The target was the uncharacterized protein HI_1250 from Haemophilus influenzae.

Target sequence: MFNLKREHFRDDYLYRFYQYGDTHSKIPSNLYKVLARKLDMISASENINDLRSPPANHLELLEPKENKIYSIRVNKQYCLIFKYENNEVNNLYLDPHSYNL

Starting nanobody, numbered sequentially along the chain: EVQLVESGGGVVQPGGSLRLSCAASGFTFDLHFMYWYRQAAGIERELIARIKILGTTDYVDSVKGRFTISRDNSENTMYLQMNSLRAEDTGLYYCAKNSKYGGDSPAGKIWGQGTLVTVSS

Here is the predicted structure of the unmutated complex.
């Protein structure tokens, strides 16, 4: 089991939310409860398959698959994106999915 | 406007107990971490306990096992149960919440006015 540290996050504001409850304009307040829950799930995971449950995570290995970049759903608009390799999370960030099309 | 109002302080003997309350208004209480700090005379405010959105708690070593932080989201109120009080626990106790750059630092907090706890033999 690993505990998420600052080095696992791409963006300081997401780490500060997770660790301290600091606010940031990129995190809507209506996301706070579900985001905290999803970050706790990632932090508590021992392998990537732990994140297949619950099914609402919609765990996905993104193309190209050799890069080991995964996403899990936070809500209809937002995902968490991270590299998962050797039982370690890296480059974890919050993605507002809807405007990247 | 954000308001935090502490209450429950008083004078107690060593080994005694007190329960502090922090009544919150002006924000969506259940969406924020809440903090207790204390300040002895001539010393900067020190973090003593934190409670996260989903209820996970953290304590500094000096109060572990003696103090319990809790929250009642339906009443917009945070509590600090203090047991086995010692003279070194004397001070002004503040509840707080973070904004953009709070961290564990006293800078960047939104504060209540404090409630005085005096532990004297």
């Amino acid at each position: 089991m690993f505990n998420l540290k600052r080095e696992h996050f791409r963006d300081d504001y997401l780490y500060r939310f997770y660790q301290y409850g600091d606010t940031h304009s990129k995190i809507p307040s209506n996301l706070y409860k579900v985001l905290a829950r999803k970050l706790d799930m990632i932090s508590a995971s021992e392998n990537i398959n732990d994140l297949r449950s619950p099914p609402a995570n919609h765990l996905e290995l993104l193309e190209p698959k050799e890069n080991k970049i995964y996403s899990i759903r936070v809500n209809k608009q937002y995902c968490l994106i991270f590299k998962y390799e050797n039982n370690e999370v890296n480059n974890l960030y919050l993605d507002p999915h809807s405007y990247n099309l | 406007e954000v308001q935090l109002v502490e209450s429950g302080g008083g004078v107690v003997q060593p080994g005694g107990s007190l329960r502090l309350s922090c009544a919150a208004s002006g924000f969506t209480f259940d969406l924020h971490f809440m903090y207790w700090y204390r300040q002895a005379a001539g010393i900067e405010r020190e973090l003593i306990a934190r409670i996260k959105i989903l209820g996970t708690t953290d304590y500094v070593d000096s109060v572990k096992g003696r103090f319990t932080i809790s929250r009642d989201n339906s009443e917009n109120t945070m509590y600090l149960q203090m047991n086995s009080l010692r003279a070194e626990d004397t001070g002004l106790y503040y509840c707080a919440k973070n904004s953009k750059y709070g961290g564990d630092s006293p800078a960047g907090k939104i504060w209540g006015q404090g409630t005085l706890v005096t532990v004297s033999s």

All structures and outcomes described here were computed, and none was confirmed by experiment.

## Trial 1: positions 31, 33 and 102

The starting nanobody, the initial template, received aspartate in place of Leu31, alanine in place of Phe33 and glutamate in place of Gly102. Leu31 had touched target Ser29, Tyr32 and Lys33, Phe33 had rested on Tyr20 and Gly21, and the Gly102 backbone had hydrogen-bonded to Asp22. Predicted binding fell sharply, and the template was kept. The variant could not be placed reliably, perhaps because two hydrophobic contacts had been removed together.

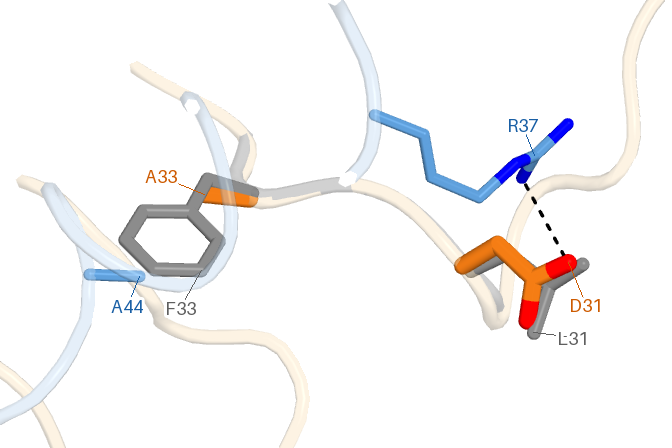
Aspartate 31 and alanine 33 near target Arg37 and Ala44, with the template overlaid on the new pose (old side chains gray, new ones orange, target residues blue). In every panel, a dashed line is a polar contact in that particular model; the text follows the consensus of the predictions, so the two can differ.

## Trial 2: positions 31 and 33

Asparagine was put in place of Leu31, which lay against target Ser29, Tyr32 and Lys33, and tyrosine in place of Phe33, which covered Tyr20 and Gly21. Modelled binding was about the same, so the template stood. Asn31 still touched target Tyr32 and hydrogen-bonded to the Ser29 backbone, while Tyr33 kept the ring contacts and bonded to the backbone of target Phe17 and Tyr18. These bonds may only have offset the cost of burying polar groups.

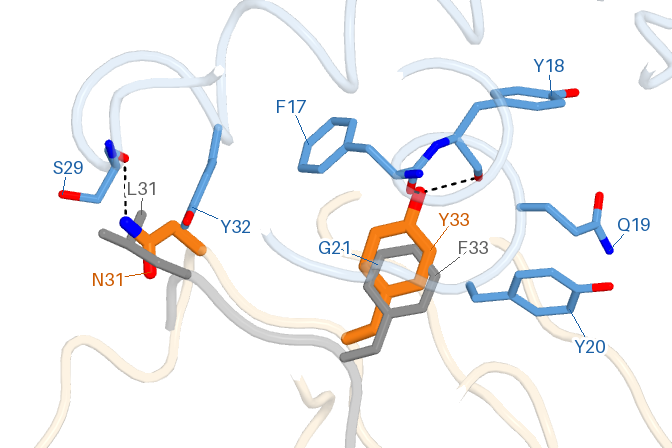
Tyrosine 33 and asparagine 31 with target Phe17 to Gly21, Ser29 and Tyr32.

## Trial 3: positions 35, 52 and 54

This trial put valine in place of Tyr35, tryptophan in place of Lys52 and tyrosine in place of Leu54. Tyr35 had hydrogen-bonded to the target's Tyr20 backbone, Lys52 had grazed Tyr18 and Gln19, and Leu54 had touched Ala36 and Arg37. The predicted outcome was a large loss of affinity, and the variant was dropped. No dependable complex emerged to explain this, although valine could not have supplied the tyrosine's hydrogen bond.

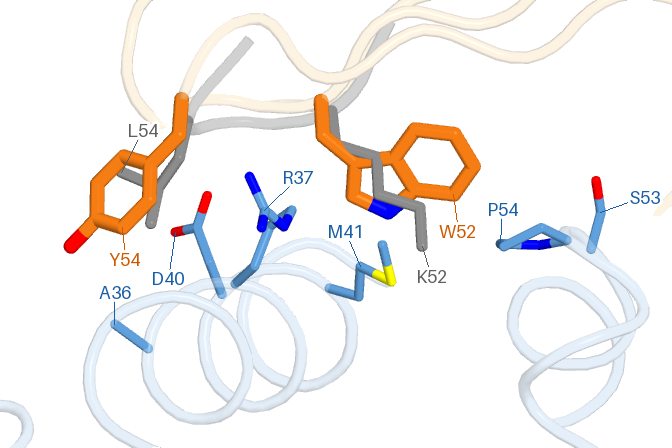
Tyrosine 54 and tryptophan 52 near target Ala36, Arg37 and Asp40, with the template overlaid.

## Trial 4: positions 33 and 56

The binder received tryptophan in place of Phe33, which lay on target Tyr20 and Gly21, and lysine in place of Thr56, which had no stable contact. The pair greatly decreased computed affinity and was discarded. Trp33 spread across target Tyr18 to Gly21, and Lys56 formed a salt bridge with Asp40, but binder Asp30, Leu31 and Ile53 each lost a packing contact. The larger ring may have unsettled its neighbours.

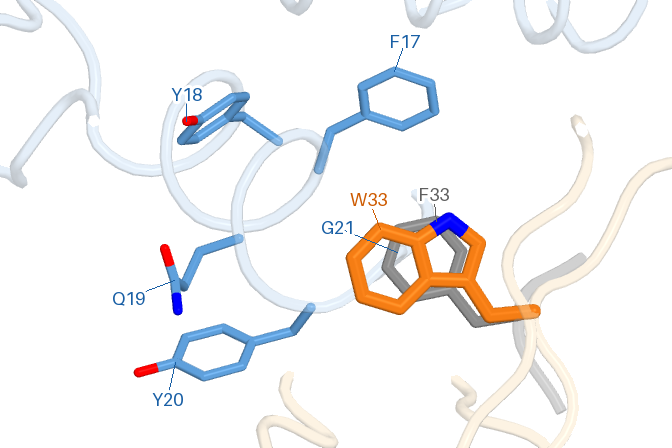
Tryptophan in place of Phe33, beside target Phe17 to Gly21.

## Trial 5: position 31

Isoleucine was tried in place of Leu31, which touched target Ser29, Tyr32 and Lys33. Predicted binding moved upward, and this variant became the template. Ile31 met the same residues, so the contacts did not explain the gain. Branching nearer the backbone may have suited this surface better.

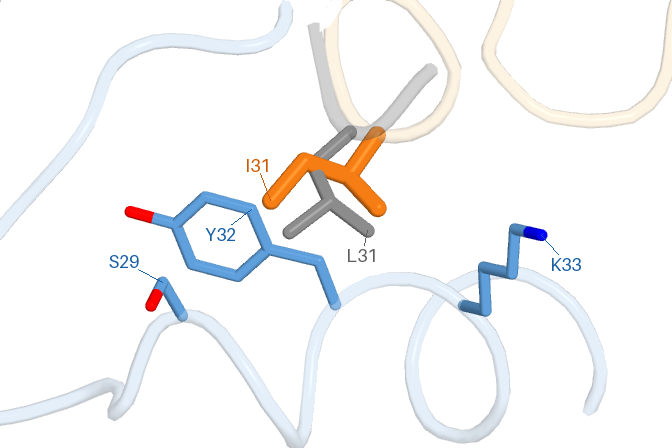
Isoleucine in place of Leu31, beside target Ser29, Tyr32 and Lys33.

## Trial 6: positions 31, 33 and 100

The substitutions were asparagine in place of Ile31, isoleucine in place of Phe33 and glutamate in place of Lys100. On the target, Ile31 had met Ser29, Tyr32 and Lys33, Phe33 had covered Tyr20 and Gly21, and Lys100 had brushed Asp22 and Thr23. Modelled binding was far weaker, and the template remained. The pose was uncertain, but since Asn31 had been tolerated alongside Tyr33, loss of the aromatic ring was a plausible cause.

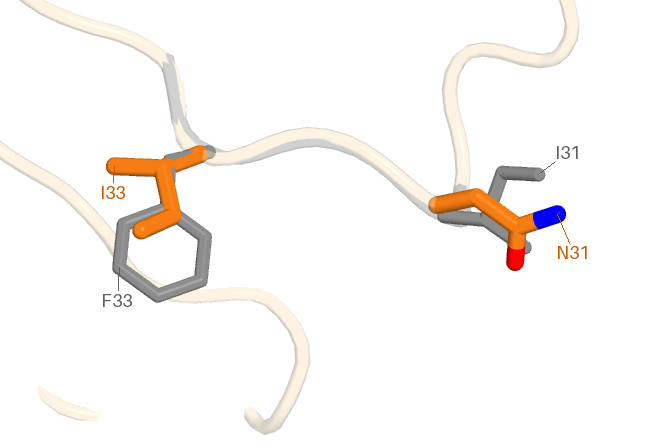
Isoleucine 33 and asparagine 31, with the template overlaid.

## Trial 7: positions 33 and 50

Isoleucine in place of Phe33 was combined with tyrosine in place of Arg50. Phe33 had rested on target Tyr20 and Gly21, whereas Arg50 had only skimmed Gln19 and Tyr20. The prediction was a large loss of affinity, and neither substitution was kept. No reliable pose was found. A branched side chain may have been a poor replacement for the flat ring, though Tyr50 could also have contributed.

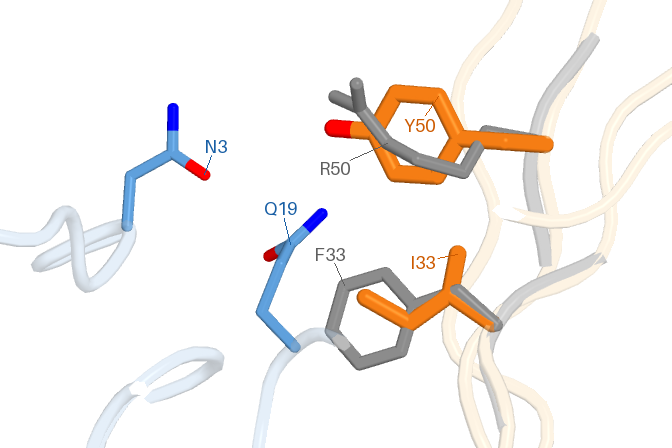
Isoleucine 33 and tyrosine 50 near target Asn3 and Gln19, with the template overlaid.

## Trial 8: positions 31 and 56

Leucine was put in place of Ile31, which touched target Ser29, Tyr32 and Lys33, and lysine in place of Thr56, which lacked a steady partner. Together they decreased predicted affinity, so the template was retained. Leu31 met the same residues, and Lys56 found no lasting contact. The reversal of trial 5 was probably enough to account for the decline.

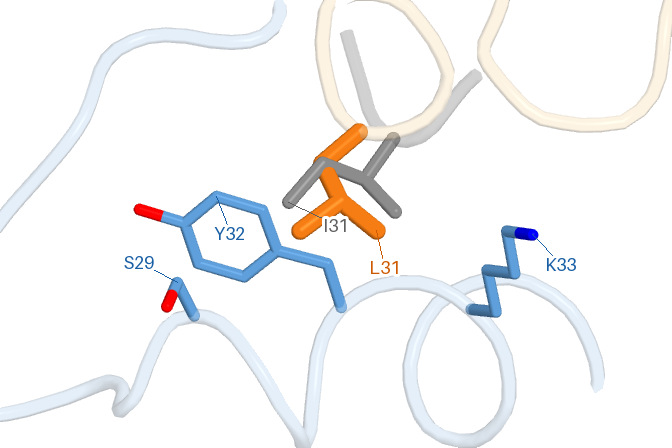
Leucine in place of Ile31, beside target Ser29, Tyr32 and Lys33.

## Trial 9: position 31

Glutamine was tried in place of Ile31, the neighbour of target Ser29, Tyr32 and Lys33. Computed binding moved downward, and isoleucine stayed. Gln31 reached target Tyr32 and Lys33 but not Ser29, and binder Leu54 left Ala36, although Arg50 and Lys52 gained contacts. A flexible polar side chain probably fitted this patch less well than isoleucine.

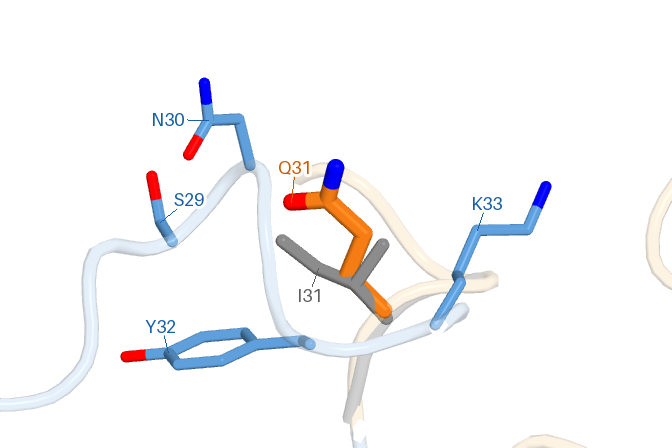
Glutamine in place of Ile31, beside target Ser29, Asn30, Tyr32 and Lys33.

## Trial 10: positions 33 and 53

The binder received leucine in place of Phe33, which covered target Tyr20 and Gly21, and valine in place of Ile53, which lay against target Phe17, Tyr32 and Lys33. Predicted binding was much weaker, and the template was unchanged. The complex could not be modelled with confidence. Both replacements were hydrophobic, suggesting that size or shape mattered at one or both sites.

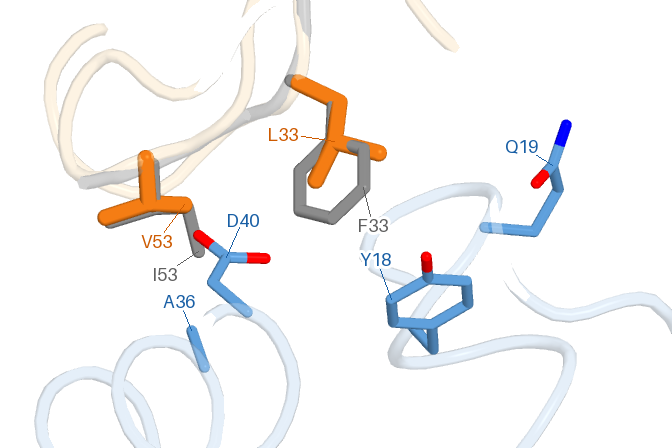
Leucine 33 and valine 53 near target Tyr18, Gln19, Ala36 and Asp40, with the template overlaid.

## Trial 11: position 30

Tryptophan was put in place of Asp30, which formed a salt bridge with target Lys33. The computed result was a large loss of affinity, and aspartate was kept. Trp30 still lay against the lysine but could not pair with its charge, and binder Ile31 lost contact with target Ser29 and Lys33. Both the missing charge and the added bulk may have mattered.

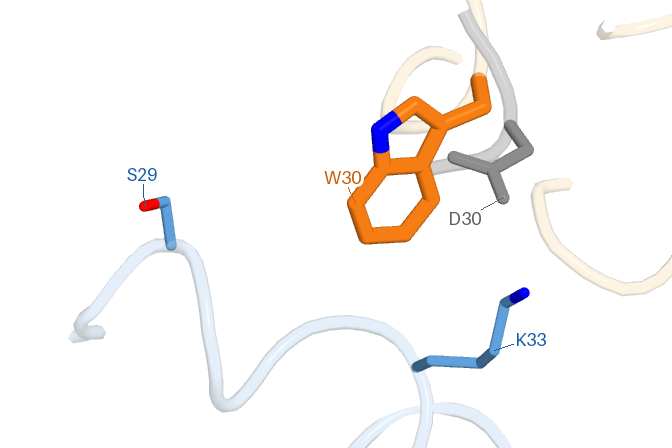
Tryptophan in place of Asp30, beside target Ser29 and Lys33.

## Trial 12: position 54

Tyrosine was tried in place of Leu54, which touched target Ala36 and Arg37. The substitution left predicted affinity essentially unaltered and was not adopted. Tyr54 hydrogen-bonded to target Arg37 and the Lys33 backbone, while binder Ile31 lost Ser29 and Ile53 lost Phe17, so gains and losses may have cancelled. This tolerance pointed to Val35 or Trp52 as the likelier problem in trial 3.

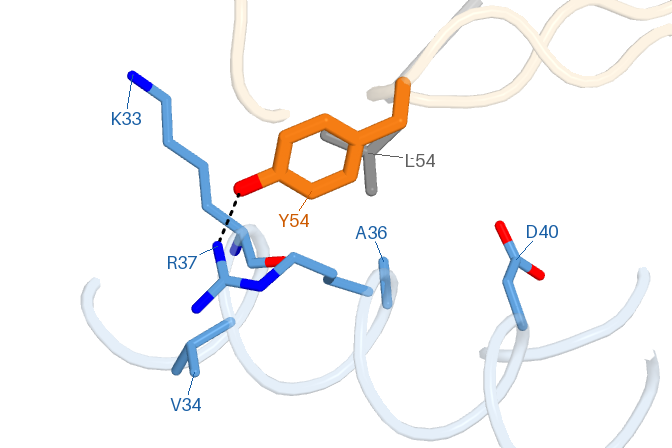
Tyrosine in place of Leu54, beside target Lys33, Ala36, Arg37 and Asp40.

## Trial 13: positions 30, 31 and 33

This trial put tyrosine in place of Asp30 and tryptophan in place of both Ile31 and Phe33. Asp30 had paired with target Lys33, Ile31 had touched Ser29, Tyr32 and Lys33, and Phe33 had covered Tyr20 and Gly21. Modelled binding dropped steeply, and the template stood. No trustworthy pose resulted, possibly because the bulky rings crowded the loop as its salt bridge was removed.

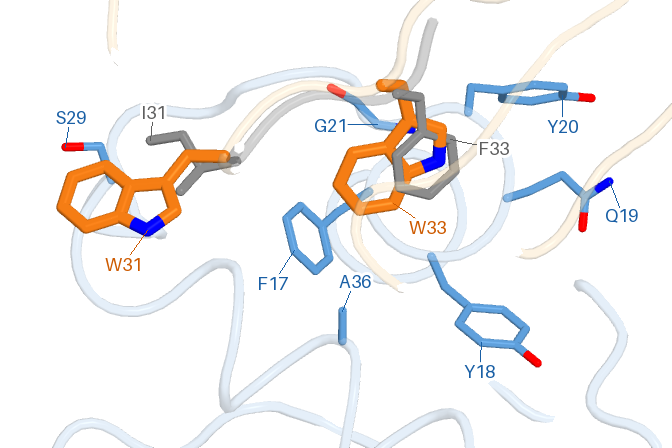
Tryptophans 31 and 33 with target Phe17 to Gly21, Ser29 and Ala36.

## Trial 14: positions 31 and 33

Threonine was put in place of Ile31, which met target Ser29, Tyr32 and Lys33, and aspartate in place of Phe33, which met Tyr20 and Gly21. Predicted binding was far weaker, and both were set aside. The binder's position was unresolved, as with every other non-aromatic residue tried at 33, although none of those had been tested alone.

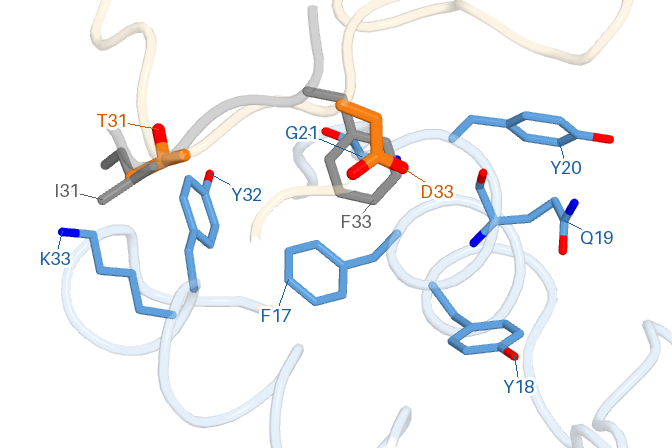
Aspartate 33 and threonine 31 with target Phe17 to Gly21, Tyr32 and Lys33.

## Trial 15: positions 30, 100 and 102

The substitutions were serine in place of Asp30, glutamate in place of Lys100 and aspartate in place of Gly102. Asp30 had paired with target Lys33, Lys100 had grazed Asp22 and Thr23, and the Gly102 backbone had bonded to Asp22. A loss of affinity was predicted, so the template remained. The new residues only brushed target Lys33, Thr23 and His24, respectively. Losing the salt bridge, the backbone bond or both probably outweighed contacts gained elsewhere.

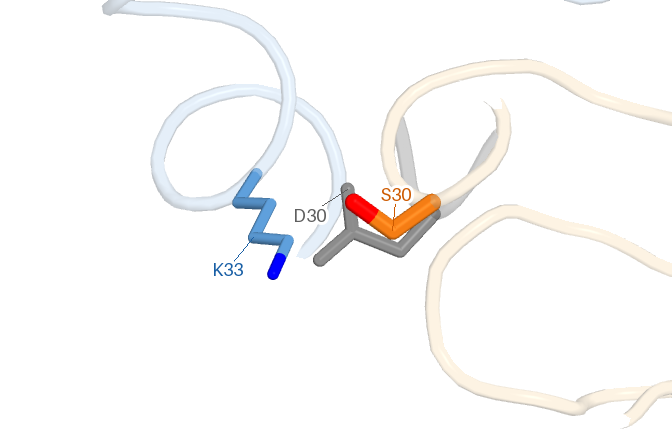
Serine in place of Asp30, beside target Lys33.

## Trial 16: positions 31, 100 and 104

The binder received leucine in place of Ile31, glutamate in place of Lys100 and tyrosine in place of Asp104. Ile31 had touched target Ser29, Tyr32 and Lys33, Lys100 had skimmed Asp22 and Thr23, and Asp104 had rested on Tyr20. The combination increased predicted affinity and became the template. Tyr104 stayed on target Tyr20 and hydrogen-bonded to Gln19, the Glu100 backbone bonded to Thr23, and binder Arg50 bonded to the Gln19 backbone. Leu31 lost Ser29 and had earlier fared worse than isoleucine, so the gain probably came from Tyr104, Glu100 or both.

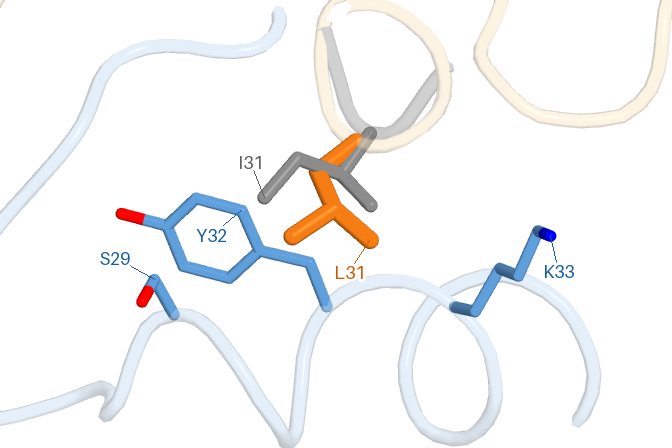
Leucine in place of Ile31, beside target Ser29, Tyr32 and Lys33.

## Trial 17: positions 29 and 99

Isoleucine was put in place of Phe29, which had no stable target contact, and glycine in place of Ser99, which shared a backbone hydrogen bond with target Thr23. Computed binding rose, and both substitutions entered the template. Ile29 likewise found no partner, Gly99 kept the bond, and binder Leu31 lost target Tyr32. The contacts offered no explanation, though the loops may have settled more readily into their bound shape.

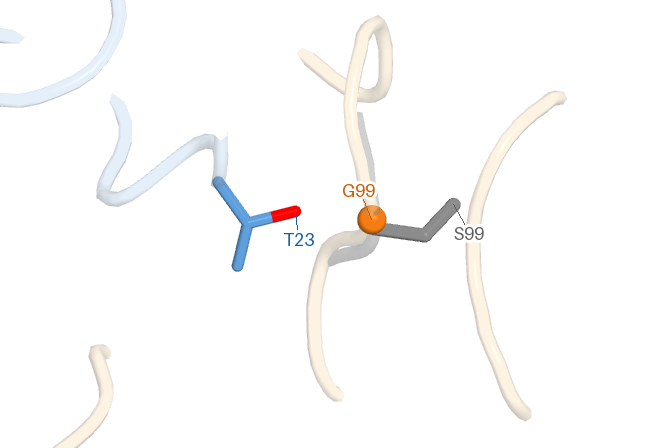
Glycine in place of Ser99, beside target Thr23.

## Trial 18: positions 30 and 103

Serine was tried in place of Asp30, the salt-bridge partner of target Lys33, with aspartate in place of Gly103, whose backbone bonded to target Asp22. Predicted binding was much weaker, and the template was kept. No credible pose was obtained. Serine could not maintain the salt bridge, and the new aspartate may have strained the loop or repelled Asp22.

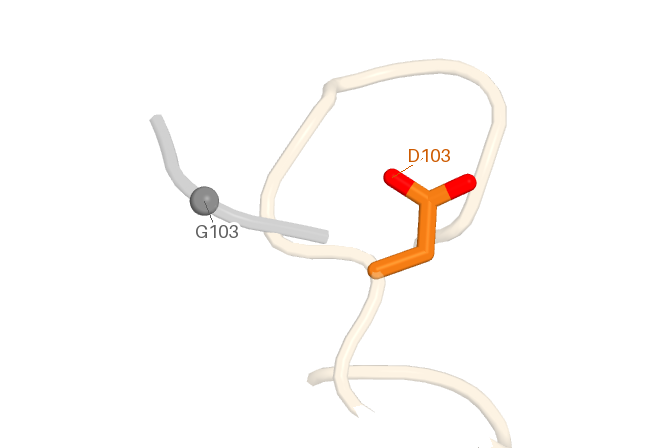
Aspartate in place of Gly103, with the template overlaid.

## The resulting design

The best design came from trial 17 and was predicted to bind far better than the starting nanobody, with a confidently modelled interface. It carried isoleucine in place of Phe29, glycine in place of Ser99, glutamate in place of Lys100 and tyrosine in place of Asp104.

Final sequence: EVQLVESGGGVVQPGGSLRLSCAASGFTIDLHFMYWYRQAAGIERELIARIKILGTTDYVDSVKGRFTISRDNSENTMYLQMNSLRAEDTGLYYCAKNGEYGGYSPAGKIWGQGTLVTVSS

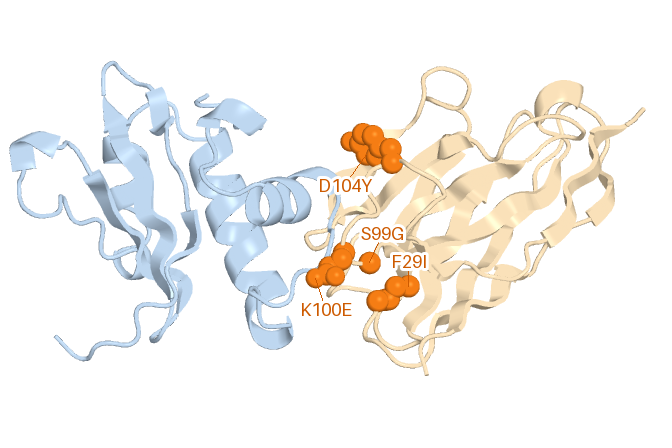
The final complex, with the target pale blue, the binder pale orange and side chains that differ from the start as orange spheres.

Against the target helix bearing Tyr32, Lys33, Ala36 and Arg37, the predictions favored a binder with aspartate at 30 to pair with the lysine and an aliphatic residue at 31, where isoleucine beat leucine when compared directly. Binder Ile53 and Leu54 completed this patch, with tyrosine tolerated at 54.

Along target Gln19 to His24, they favored phenylalanine at binder position 33, with tyrosine apparently acceptable, and retention of the hydrogen bonds from Tyr35, Asn98 and the backbones of Gly102 and Gly103. Glu100 with Tyr104, and Ile29 with Gly99, were supported only as combinations. The predictions argued against removing the charge at 30, putting tryptophan or a non-aromatic residue at 33, or placing acidic side chains at 102 and 103 near target Asp22, although most of that evidence came from combined substitutions.